# Side-chain requirements of a minibinder against a GCN5-related N-acetyltransferase

The target was a GCN5-related N-acetyltransferase from Candidatus Gottesmanbacteria.

Target sequence: MEIRKAELSDIPELTTLGEKLIRYHEKLDRDYYQIKQEFHRYYETFLKEQLVNQHVYFLIAEENNRIIGFNISYLKPLFSWFVISTVGHISFIYVDDNFRGKKVGKKLIEQTVSWFREKGVKYIETFVDENNFPGKNAWKSYGFKEFKKYLRFDF

Starting binder: NFLYYDEDYYLLYQLREAAALARERARGGDARTRAVVRRFERDPRAFLADPDLTAEELQTLHDLLHQ

Predicted structure:
């Protein structure tokens, strides 16, 4: 297994994997994560945006010339009046089902944390759905803890 | 909660920073490279979403930004 930065040529494969990640979340909240018929077009544009953004760190894990995991992270600005002006934020992490238990996610996160340390951020933030118990357990095992709650009102 | 965060808003802001960097790095480049960068700078999201954007143009921009 090799970890490297994502490249433009990875976009078609990454789009397929991005859909799988969203479909995983549909099981958590079917209506909230409902995607449009044009999802691939929107998601490919999103990936191009990530790859040209200087504040984004986009890693893939590769084995046998196939992408088996990826991570998208970025430097998130805070309000200008806070002493801490920037934190790390991990937006997406995906690991192929057939490679679960082989520390792909852990290795992706370790390299991402190292990059954030190099950037000098004091905190790294992420979101995980309340009922995503495997995801919550994984983040806890990586050393993350809850510090805020994200609330939603349903009509 | 008076604190506001919009991930989409910050990404657009960061794309404009990428455009400024690309403009700076394109100053020594040929006219084709500068034309690609001007199109990106005018509207970064529309440029990247353009179905007529060629792989060569996108690669040119990407290489410029990752020197």

All structures and effects described here were computed, not measured by experiment.

## The contacts around target E49 and V52

The first step, Q14N, L15K, F40I and A49F, yielded a binder predicted to grip the target far less firmly than the starting design. No reliable pose emerged. Binder Q14, in helix 1, had hydrogen-bonded to target N53 and the L75 backbone, a span that the shorter asparagine may not cover. Binder L15 and F40 had also lain against target E49 and V52, so several losses were possible.

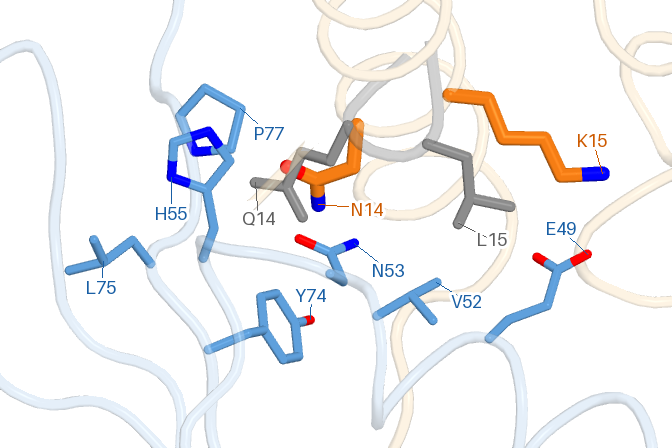
Q14N and L15K near target E49, N53, H55 and L75, with old side chains gray, new ones orange and target residues blue. Only one of the repeated predictions is pictured each time, with dashes for its possible hydrogen bonds; the text counts only contacts that most of the models share.

In silico, the affinity of the L15Y, L48A and Q59F variant declined sharply relative to the working design, still the starting sequence. Its placement was uncertain. Binder L48, in helix 3, had rested on target K48 and E49, whose aliphatic stems offer a nonpolar surface that alanine would scarcely cover. The other mutations put aromatic rings beside target E49 and L8.

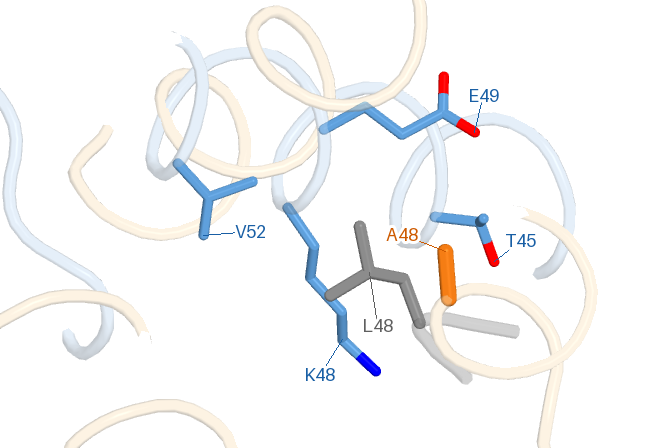
L48A, laid onto the earlier design's pose, with target T45, K48, E49 and V52.

In the Y5I, L48W and L61M variant, the modelled bond with the target was much weaker than in the working design. Again no pose could be trusted. Tryptophan may have been too bulky for the leucine's site, although binder L61, which had contacted target V52, changed too.

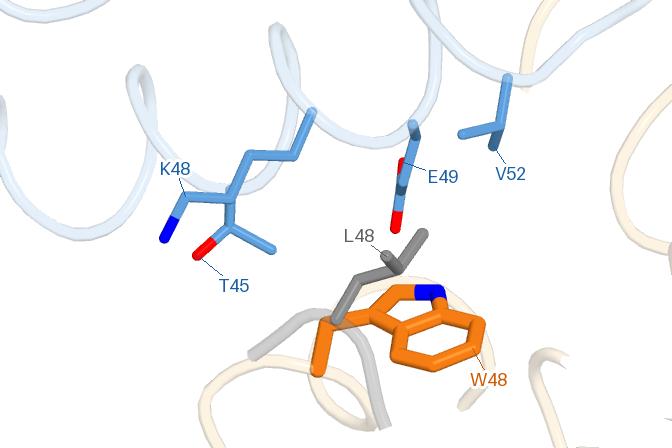
L48W beside target T45, K48, E49 and V52.

E7V with L48W gave a binder predicted to hold the target far more loosely, also without a dependable pose. Binder E7 had only grazed target Y74, making the tryptophan the likelier cause. Together with the alanine variant, this suggested that position 48 needed a side chain of about leucine's size.

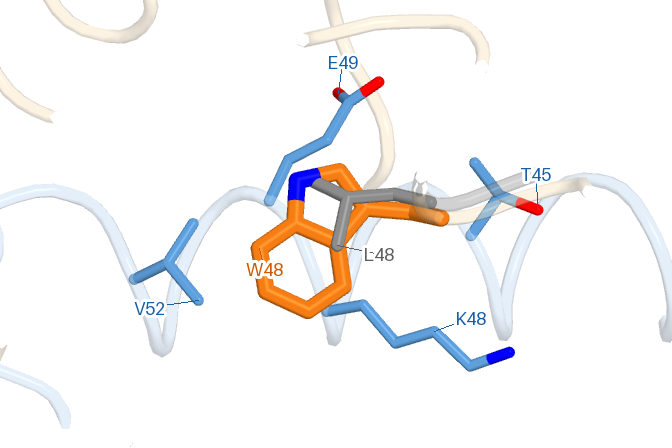
L48W, laid onto the earlier design's pose, near target K48, E49 and V52.

## Helices 1 and 4

The computed affinity of the Y10I, E24R and H62Y variant improved greatly, and it became the working design. Binder Y10 had packed against target P77, whereas the branched, nonpolar isoleucine engaged both P77 and Y74. In helix 4, tyrosine kept the histidine's contacts with target L8 and L51, and its larger ring plausibly suited these leucines better. Binder R24 made no lasting contact, and binder L65 lost a backbone hydrogen bond to target Q54. The gain could not be assigned to one mutation.

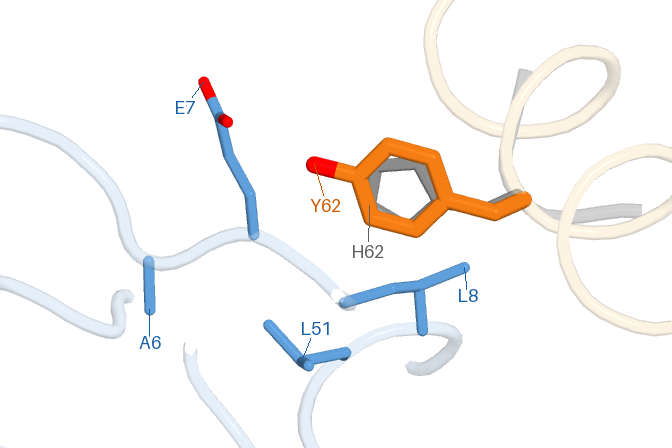
H62Y with target A6, E7, L8 and L51.

With A18L and Q59R, the predicted bond was much weaker than in the working design, and no credible pose was found. Binder A18 had just brushed target V52, and leucine may have crowded that spot. Arginine also brought a charge to where binder Q59 had lain on the nonpolar target L8.

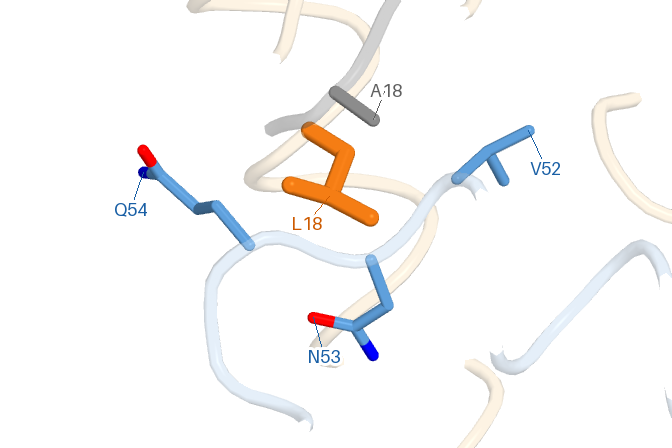
A18L near target V52, N53 and Q54.

F2P, Q14R, A55R and Y62H yielded a binder with a far looser predicted grip. Binder R14 still bonded to the target L75 backbone but exchanged the hydrogen bond to N53 for one to H55. Proline gave up the phenylalanine's contact with target F79, and binder R55 found no partner. Binder H62 touched the same leucines as the tyrosine had, though undoing that earlier mutation may have contributed.

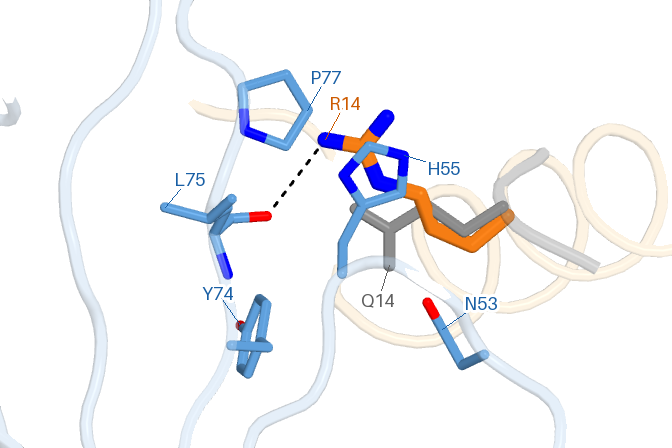
Q14R with target N53, H55 and L75.

In silico, the L11M, Y13R and R32A variant's affinity was on par with the working design, which was retained. Binder L11 had skimmed target Q50 and N53, while methionine reached Y74. Binder R13 came lightly against target P77, and position 32 stayed off the interface. These peripheral changes brought no evident net benefit.

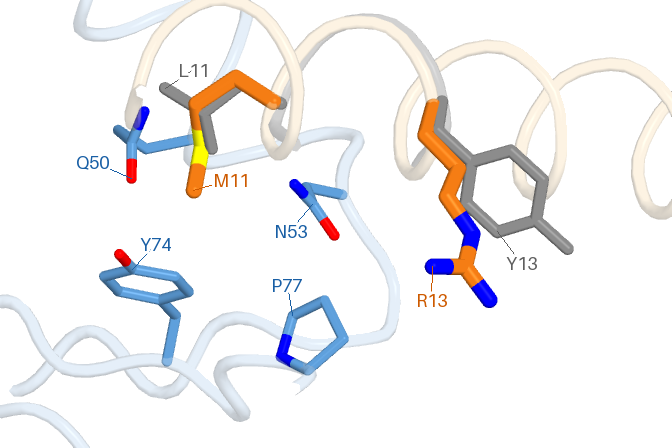
L11M and Y13R near target Q50, N53, Y74 and P77.

## The amino-terminal loop and helix 1

In the L3D, I10Y, L11Q and Q14R variant, the modelled bond was weaker than in the working design. The pose shifted. Binder D3 hydrogen-bonded to target H89 and the S91 backbone, and binder N1 reached target I93, F127 and W139. Binder Q11 bonded to target Q50, but Y10 lacked the isoleucine's contact with target Y74, and R14 made none of the glutamine's hydrogen bonds. The new contacts apparently did not repay these losses.

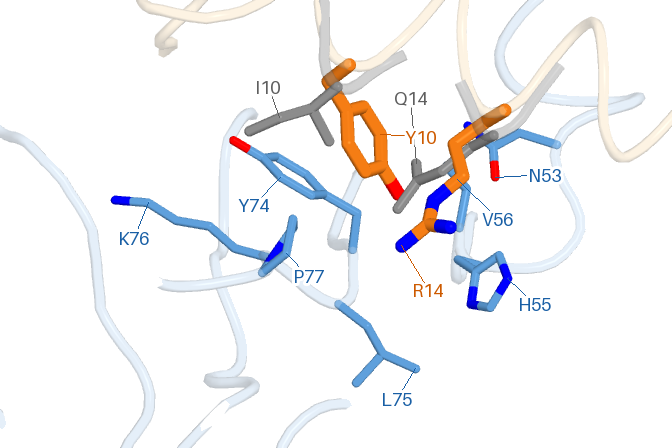
Q14R and I10Y with target N53, H55, Y74, L75 and P77.

F2P and L11M produced a binder predicted to grip more firmly, and both were carried forward. Binder position 2 left target F79 and, as proline, lay against Y150. Binder M11 made only glancing contact with target E49, Q50 and N53. Proline may have restrained the terminal loop, but the contacts explained little, and each mutation had already appeared in a variant that did not improve.

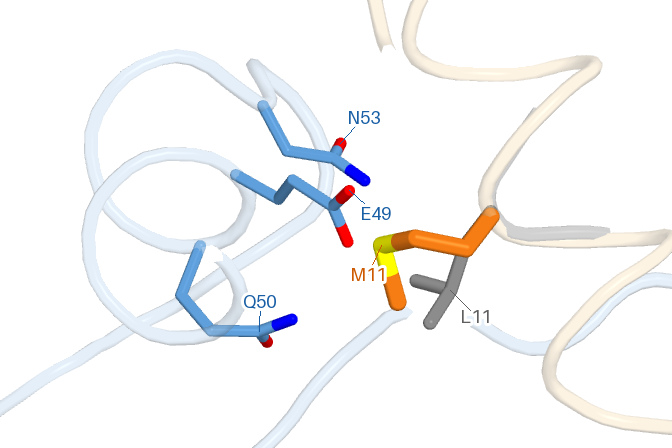
L11M beside target E49, Q50 and N53.

The computed affinity of the P2V, L3M and A49L variant fell steeply relative to the new working design. In a shifted pose, binder V2 met target I93 and W139, while M3, previously a leucine with no stable contact, settled among target L21, I22, H25, Y33 and F92. Binder L49 engaged target R41, Y42 and T45. Binder F40, however, left target V52, suggesting that the added hydrophobic contacts came at the expense of the original fit.

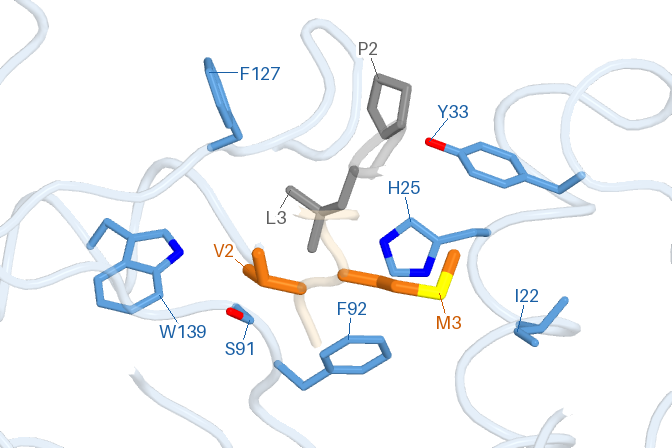
L3M and P2V near target I22, H25, Y33, F92 and W139, with the old binder laid onto the new pose.

With E7S, I10M, Q14L and L48A, the expected bond was far weaker. The model offered no convincing pose. Leucine could not supply the side-chain hydrogen bonds of binder Q14, alanine again truncated binder L48, and the other mutations altered residues lying on target Y74.

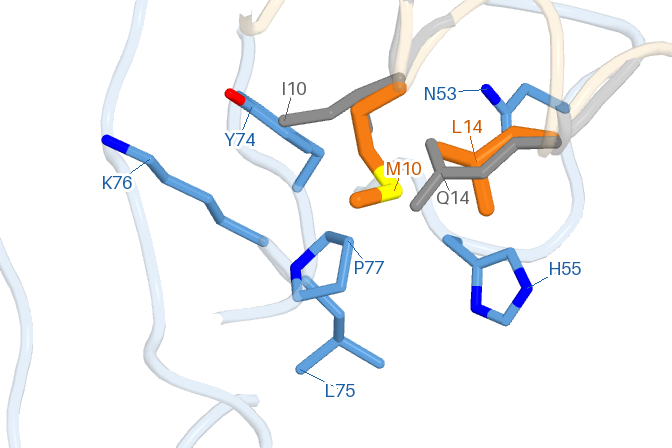
Q14L and I10M, laid onto the earlier design's pose, with target N53, H55, Y74, L75 and P77.

Q14E, L15M and E17L yielded a binder predicted to grip much less firmly. Binder E14 hydrogen-bonded to target H55 instead of N53 and the L75 backbone. Glutamate matches glutamine in shape but lacks its amide donor, which may explain the difference. Binder L17 could not keep the former glutamate's bond to H55, M15 moved from target E49 to V52 and N53, and binder F40 again lost V52.

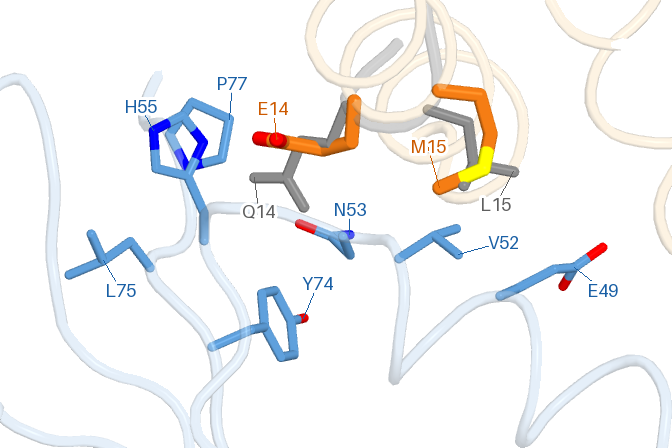
Q14E and L15M near target E49, V52, N53, H55 and L75.

In silico, the L3D, D6S, Y13R and A18S variant's affinity improved, and it became the working design. Binder D3 formed salt bridges with target K76 and K148, despite the like charge of target E125 nearby. Binder S18 added a hydrogen bond to the target Q54 backbone, which alanine's methyl group could not make. Binder R13 packed on target P77, while S6 stayed clear. Elsewhere, binder P2 gained target F82, E17 bonded to Q54, and L48 gained V52, though Q14 no longer packed on N53. The new polar pairings were plausible contributors, but L3D had earlier found different partners in a less favorable variant, so its value probably depended on context.

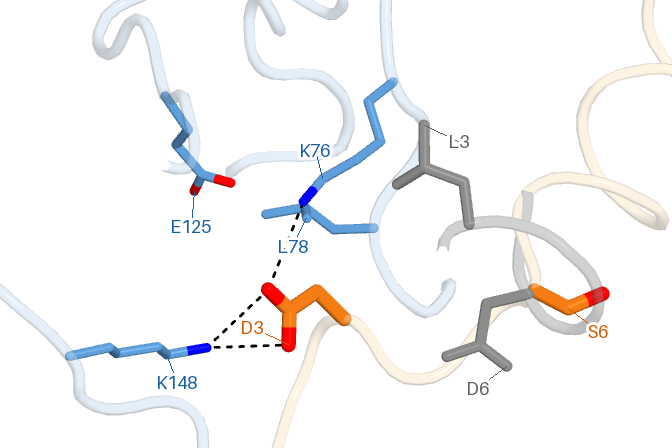
L3D and D6S near target K76, L78, E125 and K148, with the old binder laid onto the new pose.

## The surfaces at target P77, V52 and L8

In the I10Y, S18T and L65I variant, the predicted bond was much weaker than in the working design. Binder Y10 gained target K76 and a hydrogen bond to the P77 backbone, but once more lacked Y74. Binder T18 kept the bond to target Q54, and I65 stayed on V52. The binder's loop lost the contacts of P2 with target F82 and of Y5 with P77, perhaps displaced by the larger ring at position 10.

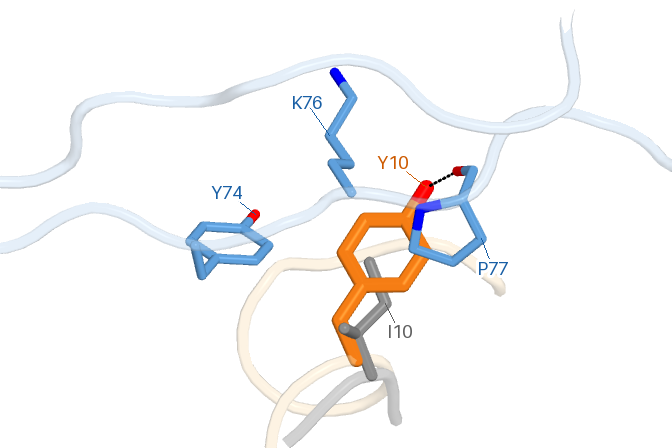
I10Y with target Y74, K76 and P77.

L15W, F40V and L58M gave a binder with a far poorer predicted grip. Valine, in helix 2, fell short of target V52, which the phenylalanine had covered. Binder W15 moved from target E49 onto V52 but apparently did not compensate, while M58 preserved the contacts with target L8 and K48. Hydrogen bonds around target Q54 rearranged, and binder Y5 and M11 lost target P77 and E49, respectively.

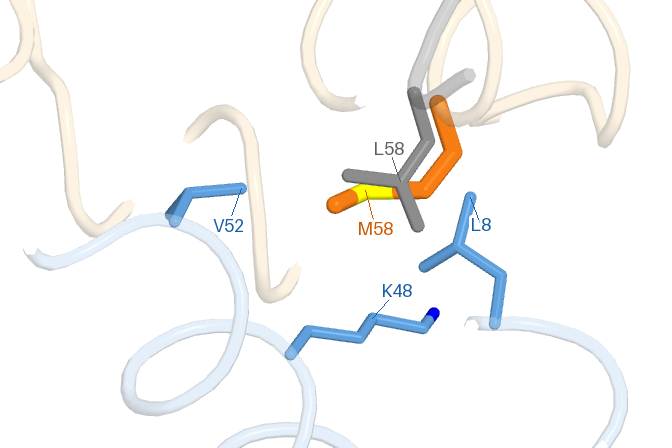
L58M beside target L8, K48 and V52.

## What the target wants from a binder

The best design combined F2P, L3D, D6S, Y10I, L11M, Y13R, A18S, E24R and H62Y. Its interface was modelled with confidence, and its predicted binding far exceeded that of the start.

Final binder: NPDYYSEDYIMLRQLRESAALARRRARGGDARTRAVVRRFERDPRAFLADPDLTAEELQTLYDLLHQ

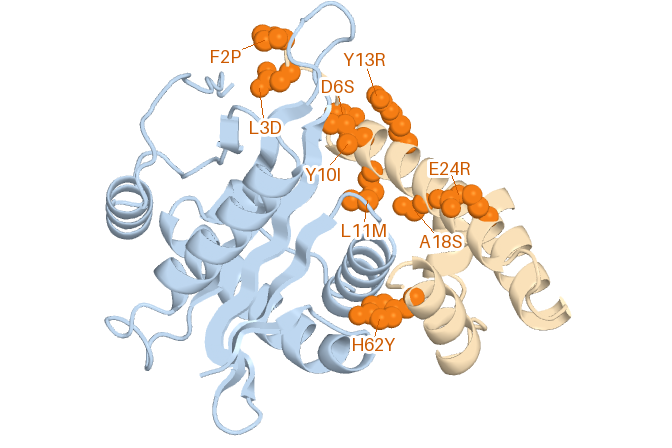
The final complex, with the target pale blue, the binder pale orange and side chains that differ from the start as orange spheres.

Since mutations were always tested in groups, preferences at single positions remain inferences. The predictions favored nonpolar cover of target V52 by binder F40, L48, L61 and L65, with L15 and L48 lying along target E49 and binder R45 pairing with its charge. Target L8 and L51 suited tyrosine at binder position 62, supported by L58 and Q59 on L8. Target Y74 and P77 suited isoleucine at position 10.

The polar stretch from target N53 to H55 favored well-placed hydrogen-bonding groups, namely binder Q14, E17 and the small S18. In the terminal loop, the predictions favored proline at position 2 and an aspartate at position 3 facing target K76 and K148.

The changes to avoid, on these predictions, were replacing binder Q14 or L15, shrinking or enlarging L48, shortening F40, restoring tyrosine at position 10, and gaining terminal contacts at the cost of shifting the pose.